Biochemist: Which surface of the target does this antibody Fv cover? The target is chloroplast 50S ribosomal protein L18 from Petrosaviidae, possibly just one domain of it.

Target sequence: MNKVPPPWFPSPAKRYVLRLFISLKYVTANVVDRKSGHIVVTASSVEKSLKEGLECGRACNAKAAAAVGEVLAMRLKVDGLAREAIHADATKEVAKKGFKNSAKVWAILNALRSQGINLILNDDKFGPW

Starting design: VH: EVQLVESGGGLVQPGGSLRLSCAASGFKFDMFEMNWVRQAPGKGLEWVGQINRQFDGGTTHYAESVKGRFTISRDDSKNSLYLQMNSLKTEDTAVYYCARNTFPSSGFDYWGQGTTVTVSS VL: DIVMTQTPLSLSVTPGQPASISCKSSQSLLNSIGITALNWVLQKPGQSPQRLIMGVSNRDSGVPDRFSGSGSGTDFTLKISRVEAEDVGVYYCMQALDPYTFGQGTKLEIK

Co-folded model of the target and the binder:
């Protein structure tokens, strides 16, 4: 395969990517613009405003992960990125995080899609490239 | 609040046609794959078909039992899903639900209230 | 077609007691991106279906934690740790691998 599109191709097919950081105590979800290399939108369970509405205390659970996803979706909408394709490698995110974190990963992904974010899992096919 | 409201059900003779509608509100309709699922009286659930987002090419897929007779379409400007049913059979008698996917592989997170189709002589 | 087989087809449970429903698929439900595409759906009397669990064990928002799903490959289980009156209805397992098929349903009643 080709990892580099032809010169006339405008941008990488996967410009915006979702990166998840999940531990027993924290969930952080970042959207990275691969063109700039910058995190353009972020949400985390440790944010003060999010903690005020959460019941998870010291441990982060699927409810907290869902709330992080909802906040990320809101911020994506505010920044005008809701309709931009945001790619998530579900195999990588689920497998890397282990079985215990599967519920948290899915809570975030469901929240994003339920809020209407154009989230694309890694089984999409791109053209002949 | 996400809402899906089906309409267009009724009584029709075998061989007849009927068009069902599903009005969506409370979400970005054009960002979701949409489905029809039916339930015959006293029976379980049966998936009828799916239409993909226009972003993904708007392709349709059907259960074998309805292929060639039923056509799913959508109008994103009206937030509406449609089911055109032709060559109806008594076996098509059911409550028809429209249903939204979260993702194709994760099933249906919202369902409408359903509309009843009765196919009898 | 992927066949989904539920057992039992009917349950009658005293409030506060546990309930367990088995679902078997005719083939593995693990898809190419690492998701096991097994869902649980509840249809309460006179209501539309509602999803309870996706991806074997992931409860939808608002679903009480007394509901739990488990299993892998072809064998799956839904458990209700303490059945309440509001839990009555018909429970379906559903595969979302190719494309969608439901089990026969398990009717849960309160004694």
């Amino acid at each position: 395969m080709n990892k580099v599109p032809p010169p006339w191709f405008p941008s990488p097919a996967k410009r915006y990517v979702l990166r998840l950081f999940i531990s027993l105590k924290y969930v952080t979800a970042n959207v990275v613009d691969r063109k700039s290399g910058h995190i353009v939108v972020t949400a985390s369970s440790v944010e003060k405003s999010l903690k005020e509405g959460l019941e998870c205390g010291r441990a982060c659970n699927a409810k907290a992960a869902a709330a992080v996803g909802e906040v990320l979706a809101m911020r994506l909408k505010v920044d005008g990125l809701a309709r931009e394709a945001i790619h998530a490698d579900a195999t990588k995110e689920v497998a890397k995080k282990g079985f215990k974190n599967s519920a948290k990963v899915w809570a975030i992904l469901n929240a994003l899609r339920s809020q209407g974010i154009n989230l694309i899992l890694n089984d999409d096919k791109f053209g002949p490239w | 609040e996400v809402q899906l409201v089906e309409s267009g059900g009724g009584l029709v003779q075998p061989g007849g046609s009927l068009r069902l509608s599903c009005a969506a509100s409370g979400f970005k309709f054009d960002m979701f794959e949409m489905n029809w699922v039916r339930q015959a009286p006293g029976k379980g659930l049966e998936w009828v078909g799916q239409i993909n987002r226009q972003f993904d090419g708007g392709t349709t897929h059907y259960a074998e039992s309805v292929k060639g007779r039923f056509t799913i379409s959508r109008d994103d400007s009206k937030n509406s899903l449609y089911l055109q049913m032709n060559s109806l059979k008594t076996e098509d008698t059911a409550v028809y639900y429209c249903a939204r996917n979260t993702f194709p592989s994760s099933g249906f997170d919202y369902w409408g209230q359903g509309t009843t189709v009765t196919v009898s002589s | 077609d992927i066949v989904m087989t539920q057992t039992p087809l009917s349950l009658s449970v005293t409030p506060g007691q546990p309930a367990s429903i088995s679902c078997k698929s005719s083939q593995s439900l693990l898809n190419s991106i690492g998701i096991t595409a097994l869902n649980w759906v509840l249809q309460k009397p006179g209501q539309s279906p509602q999803r309870l669990i996706m991806g074997v064990s992931n409860r939808d928002s608002g679903v009480p934690d007394r509901f739990s799903g488990s299993g892998s490959g072809t064998d799956f289980t839904l458990k209700i740790s303490r059945v309440e009156a509001e839990d009555v209805g018909v429970y379906y397992c559903m595969q979302a691998l190719d494309p969608y098929t439901f089990g026969q349903g398990t009717k849960l009643e309160i004694k």

Structural biologist: It covers a helix and a neighbouring strand toward the C-terminus, where the target's Trp106, Leu109 and Leu121 form a hydrophobic patch beside Arg113. All structures and outcomes here are computed predictions, untested by experiment. Numbering is sequential along each chain and follows no antibody scheme.

Biochemist: What does heavy-chain p.Phe103Gln do?

Structural biologist: It ranks far worse than the start. In CDR-H3, the phenylalanine lies against the target's Trp106, Leu109, Arg113, Leu119 and Leu121. With glutamine, the complex cannot be modelled reliably. A flexible, polar amide is probably a poor substitute for a ring among these mostly nonpolar neighbours.

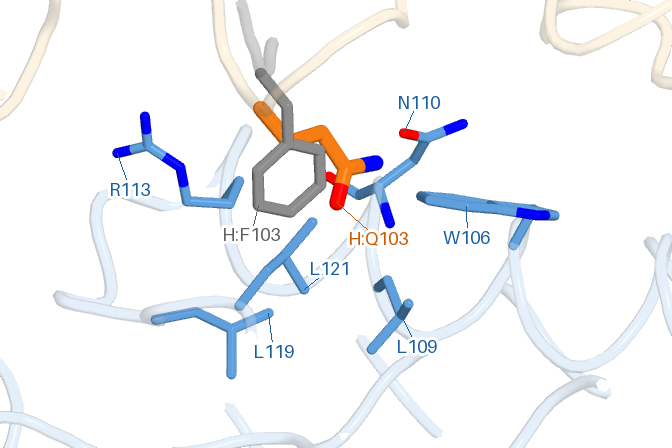
Heavy-chain p.Phe103Gln laid onto the earlier pose, with the old side chain gray, the new one orange, and target residues including Trp106, Leu109 and Leu121 blue. In every panel, a dashed line is a polar contact in that particular model; the description keeps to bonds found in a majority of the models.

Biochemist: And heavy-chain p.Arg100Gln, in the same loop?

Structural biologist: That design is predicted to bind far more weakly, and its placement is uncertain. The arginine only grazes the target's Ser114, so direct contacts don't explain the loss. It may help hold CDR-H3 in shape.

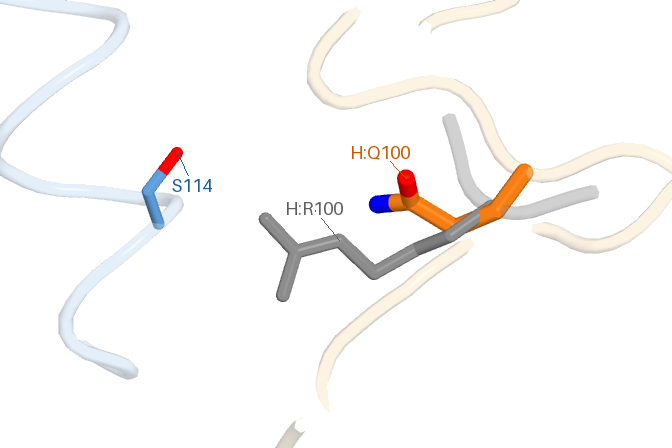
Heavy-chain p.Arg100Gln beside target Ser114.

Biochemist: How does light-chain p.Ile33Asn fare?

Structural biologist: It ranks worse. This CDR-L1 isoleucine rests against the target's Leu121 and Asp123, while its backbone hydrogen-bonds to Thr91. Asparagine gives no dependable pose. It could in principle keep a backbone bond, so I suspect the cost lies in side-chain packing.

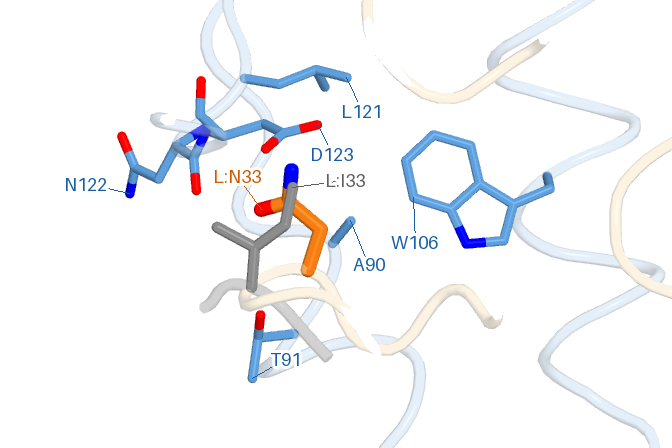
Light-chain p.Ile33Asn with target residues including Thr91, Leu121 and Asp123.

Biochemist: What about heavy-chain p.Phe103Asp?

Structural biologist: It is predicted to diminish binding greatly, so the start remains the working design. No convincing arrangement emerges. Aspartate would take the ring away from the target's tryptophan and leucines and leave a charge where shedding water is likely to be costly.

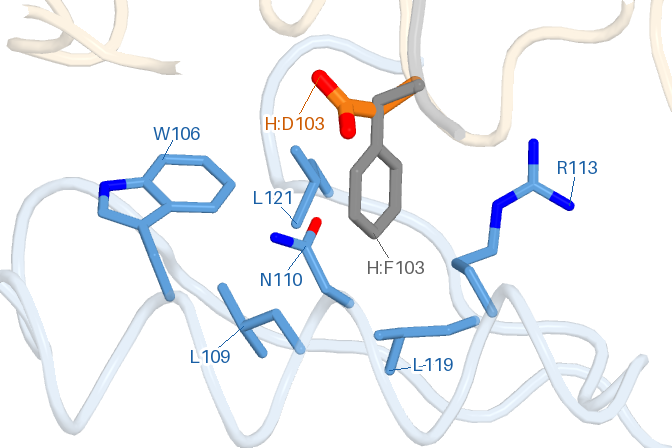
Heavy-chain p.Phe103Asp laid onto the earlier pose, near target Trp106, Leu109, Arg113 and Leu121.

Biochemist: What happens with light-chain p.Asp98Asn and p.Pro99Gly together?

Structural biologist: The pair ranks better and becomes the working design. Neither original CDR-L3 residue touches the target steadily. Asn98 still doesn't, and Gly99 just brushes the target's Phe126. Elsewhere, heavy-chain Thr102 gains a hydrogen bond to target Asn110 and contact with Ser114, and heavy-chain Phe103 also meets Asn110. Heavy-chain Met31 loses its backbone bond to target Arg113. Removing a charge and freeing the backbone may let the loops settle differently, but I can't separate the two contributions.

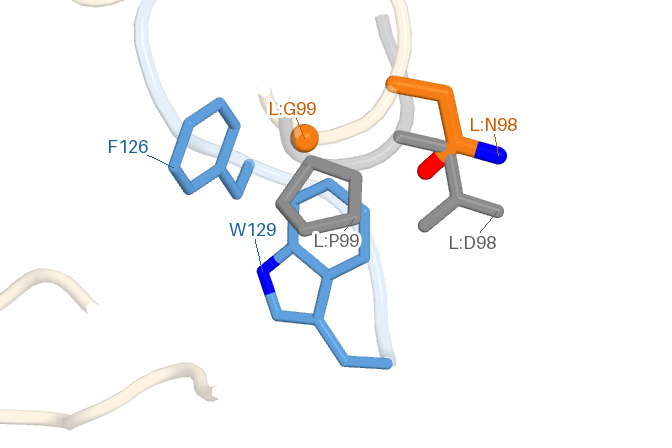
Light-chain p.Asp98Asn and p.Pro99Gly with target Phe126 and Trp129.

Biochemist: Suppose that design takes heavy-chain p.Phe32Tyr and light-chain p.Gly99Asp.

Structural biologist: Then it ranks far worse, with no trustworthy pose. Heavy-chain Phe32, in CDR-H1, sits against the target's Arg113, Ser114 and Gly116, where an added hydroxyl might not fit. Aspartate adds bulk and charge where the glycine skims target Phe126. Either mutation, or both, could be responsible.

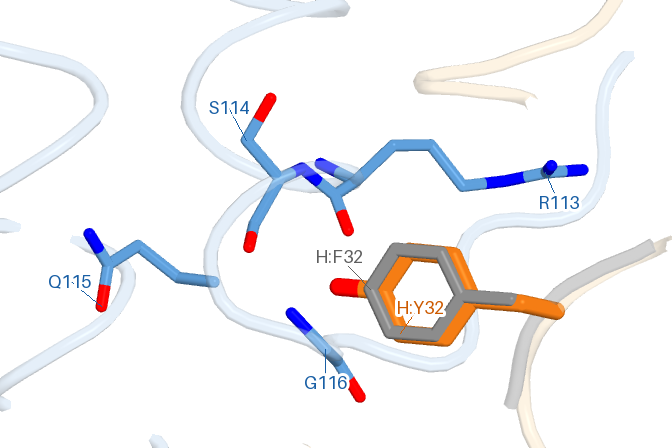
Heavy-chain p.Phe32Tyr laid onto the earlier pose, beside target Arg113, Ser114, Gln115 and Gly116.

Biochemist: And heavy-chain p.Asp56Ser with light-chain p.Gly99Gln?

Structural biologist: This design is predicted to bind much more weakly, and its contacts can't be assigned. The CDR-H2 aspartate has only marginal contact with the target's Ile120, as the glycine does with Phe126. Replacing the glycine is common to this pair and the previous one, which makes it a suspect without isolating it.

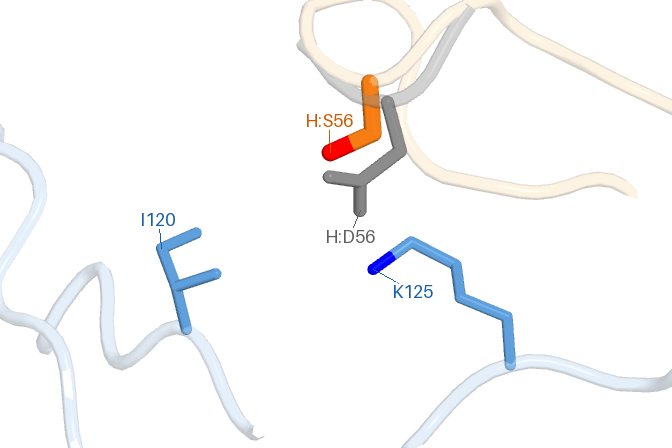
Heavy-chain p.Asp56Ser laid onto the earlier pose, with target Ile120 and Lys125.

Biochemist: What comes of light-chain p.Ile33Val?

Structural biologist: It ranks far worse. In the working design, the isoleucine now leans on the target's Ala90 and Trp106, whereas valine leaves the docking unresolved. Valine is also hydrophobic and branched, but one carbon shorter. Taken with the asparagine result, this suggests that reach and shape matter along with nonpolar character.

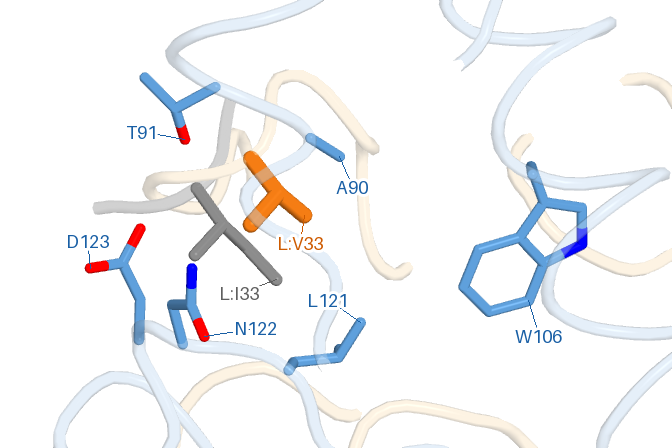
Light-chain p.Ile33Val with target residues including Ala90, Thr91 and Trp106.

Biochemist: How about heavy-chain p.Phe32Asp?

Structural biologist: That mutation is predicted to diminish binding sharply. The ring covers the end of the target helix at Arg113, Ser114 and Gly116. One might expect aspartate to pair with the arginine, but no credible complex supports that. The broad surface of the ring seems more useful here than a complementary charge.

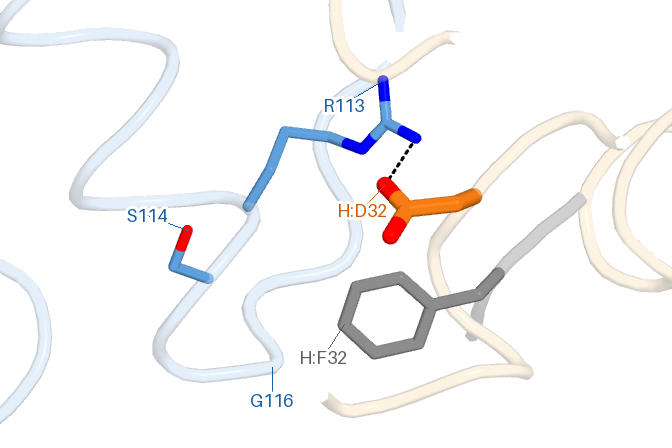
Heavy-chain p.Phe32Asp beside target Arg113, Ser114 and Gly116.

Biochemist: What is the effect of heavy-chain p.Phe103Tyr?

Structural biologist: The design ranks far worse and can't be placed with confidence. The phenylalanine is surrounded by the target's Trp106, Leu109, Asn110, Arg113 and Leu121. Tyrosine keeps the ring, but its hydroxyl may lack room or a bonding partner. Like glutamine and aspartate, it brings polarity to a site that appears to prefer a plain hydrocarbon ring.

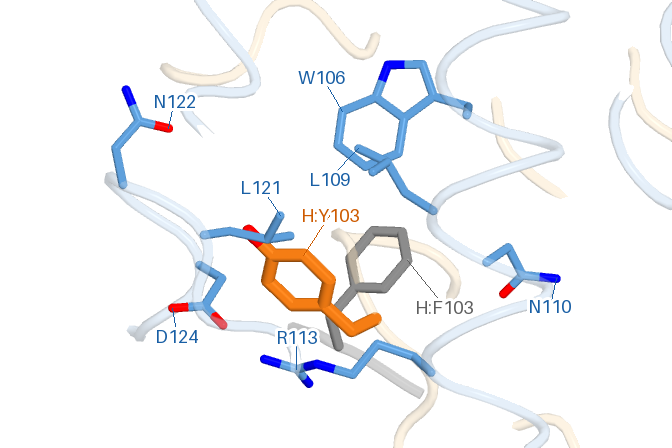
Heavy-chain p.Phe103Tyr laid onto the earlier pose, among target residues including Trp106, Leu109 and Leu121.

Biochemist: And the opposite exchange, light-chain p.Tyr100Phe?

Structural biologist: It is predicted to bind far more weakly, with no well-defined pose. This CDR-L3 tyrosine hardly reaches the target's Phe126, so its contacts don't account for the result. The hydroxyl might support the antibody's own loop structure.

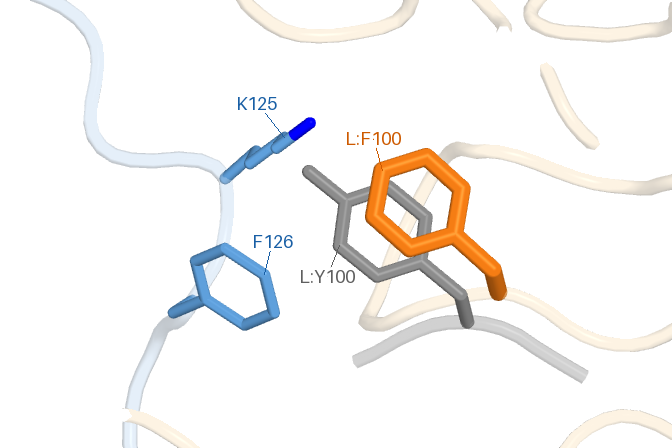
Light-chain p.Tyr100Phe near target Lys125 and Phe126.

Biochemist: Where does heavy-chain p.Thr102Lys rank?

Structural biologist: Far worse than the working design. The threonine hydrogen-bonds to the target's Asn110, nestles against Ser114 and bonds through its backbone to Arg113. The lysine's contacts are uncertain, but it removes the hydroxyl and would put a long, positive side chain near that arginine. Both crowding and repulsion are plausible.

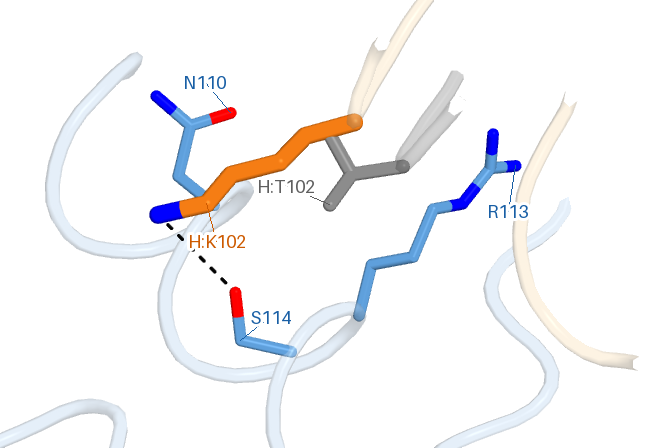
Heavy-chain p.Thr102Lys with target Asn110, Arg113 and Ser114.

Biochemist: What does light-chain p.Gly99Leu do on its own?

Structural biologist: It is predicted to diminish binding severely. Glycine makes only glancing contact with the target's Phe126, and leucine yields no reliable complex. Designs with proline, aspartate, glutamine or leucine here all rank below the glycine design, although only leucine is a lone change. The loop probably needs glycine's small size or its backbone freedom.

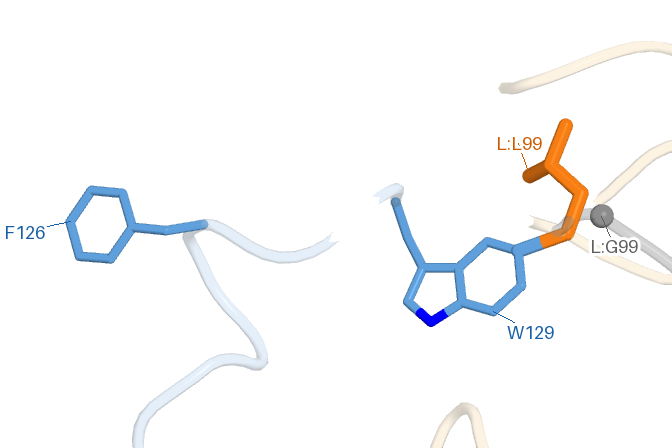
Light-chain p.Gly99Leu near target Phe126 and Trp129.

Biochemist: What about heavy-chain p.Phe55Pro?

Structural biologist: It is predicted to boost binding and is carried forward. The CDR-H2 phenylalanine presses on the target's Asn118 and Ile120, which proline only brushes. However, the target's Trp129 gains packing against heavy-chain Trp47 and Gln50, plus a hydrogen bond with that glutamine. Light-chain Ser32 loses a backbone bond to target Thr91. Proline restricts the backbone and may favor a loop shape that trades local contact for a hold on the target's tail.

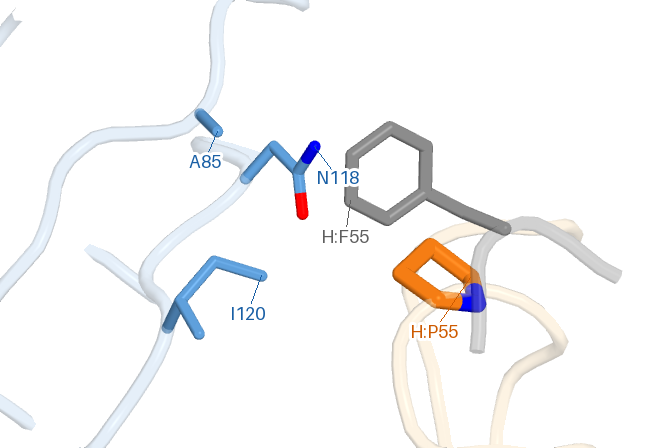
Heavy-chain p.Phe55Pro with target Ala85, Asn118 and Ile120.

Biochemist: And heavy-chain p.Lys28Thr?

Structural biologist: This design is predicted to bind more tightly and becomes the working design. The CDR-H1 lysine sits close to the target's Arg83, positive beside positive. Neutral threonine lightly touches target Gly116 and presumably relieves the repulsion. Across the interface, light-chain Asn31 gains contact with target Phe126 and a hydrogen bond to its backbone.

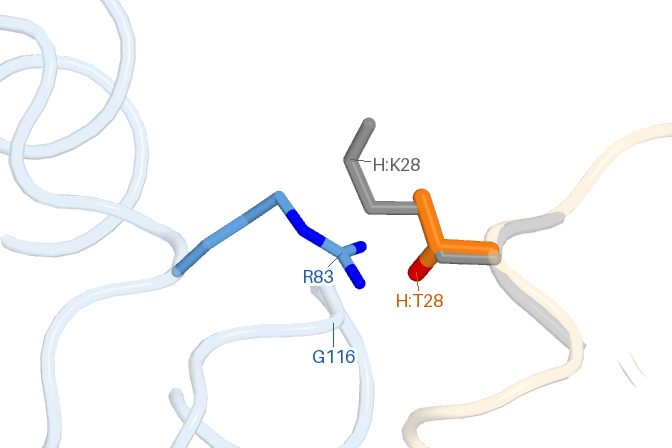
Heavy-chain p.Lys28Thr with target Arg83 and Gly116.

Biochemist: How do heavy-chain p.Ser105Phe and light-chain p.Asn31Phe fare together?

Structural biologist: They rank worse. Both original side chains hydrogen-bond to the backbone of the target's Phe126, which phenylalanine side chains cannot do. Instead, heavy-chain Phe105 meets target Trp106, and light-chain Phe31 lies along target Lys125, Phe126 and Gly127. Heavy-chain Phe103 exchanges target Phe126 for Leu119, heavy-chain Pro104 leaves target Leu121, and heavy-chain Asp56 loses a salt bridge to target Arg113. The new packing apparently fails to repay these losses, though neither mutation can be blamed alone.

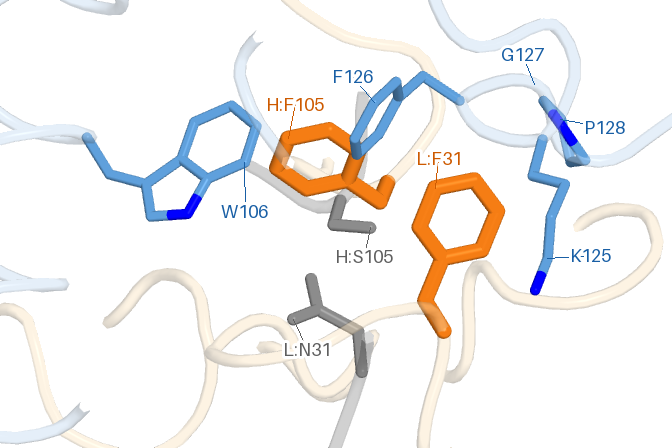
Heavy-chain p.Ser105Phe and light-chain p.Asn31Phe with target Trp106 and Lys125 through Pro128.

Biochemist: What about light-chain p.Ile33Asn combined with light-chain p.Met54Tyr?

Structural biologist: The combination is predicted to bind more weakly, so the working design stands. By now the isoleucine contacts the target's Ala90 and Phe126, with a backbone bond to Ser102. Asparagine keeps Ala90 and instead bonds to Thr91 and the backbone of Asp124. The framework methionine scarcely reaches target Asn110, whereas tyrosine rests on both Asn110 and Trp106. Heavy-chain Phe103 gains target Leu119, but heavy-chain Pro104 loses target Leu121, and light-chain Asn31 loses its bond and packing with target Phe126. The looser hold on the tail may outweigh the additions.

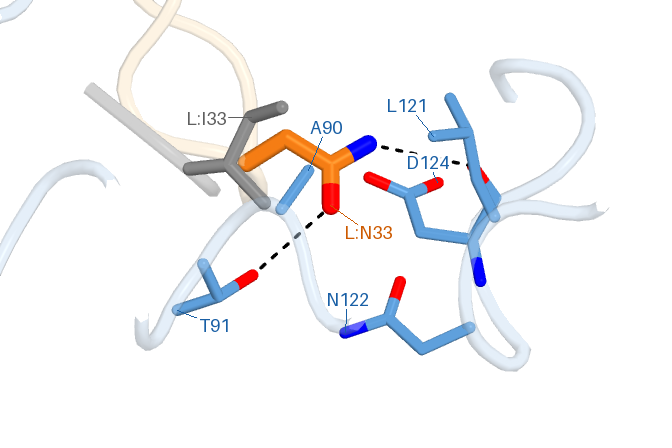
Light-chain p.Ile33Asn, with the old binder laid onto the new pose, near target Ala90, Thr91 and Asp124.

Biochemist: Which design is best overall?

Structural biologist: The one carrying heavy-chain p.Lys28Thr and p.Phe55Pro with light-chain p.Asp98Asn and p.Pro99Gly. It ranks far better than the start, and its interface is predicted with confidence.

Its sequence: VH: EVQLVESGGGLVQPGGSLRLSCAASGFTFDMFEMNWVRQAPGKGLEWVGQINRQPDGGTTHYAESVKGRFTISRDDSKNSLYLQMNSLKTEDTAVYYCARNTFPSSGFDYWGQGTTVTVSS VL: DIVMTQTPLSLSVTPGQPASISCKSSQSLLNSIGITALNWVLQKPGQSPQRLIMGVSNRDSGVPDRFSGSGSGTDFTLKISRVEAEDVGVYYCMQALNGYTFGQGTKLEIK

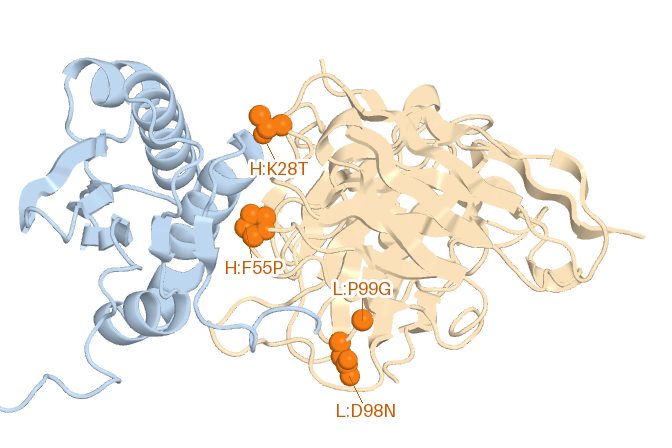
The whole final complex, with the target pale blue, the binder pale orange and the side chains that differ from the start as orange spheres.

Biochemist: So what does this target want from a binder?

Structural biologist: Along the target helix, the predictions favor phenylalanine at heavy-chain 103 against the hydrophobic patch, another at heavy-chain 32, and a compact, hydrogen-bonding threonine at heavy-chain 102. Light-chain 33 does best as isoleucine. The target's Arg83 and Arg113 pair with heavy-chain Asp30 and Asp56, and neutral threonine is preferred to lysine at heavy-chain 28.

At the target's tail, they favor small polar residues, heavy-chain Ser105 and light-chain Asn31, bonding to the backbone of Phe126, while heavy-chain Trp47 and Gln50 hold target Trp129. Loop shape seems to matter too, with proline preferred at heavy-chain 55 and glycine at light-chain 99.

They argue against polar replacements for those two phenylalanines, added positive charge near the target's arginines, and bulk at light-chain 99. They also favor keeping heavy-chain Arg100 and light-chain Tyr100, since a residue with little direct contact is not necessarily free to change.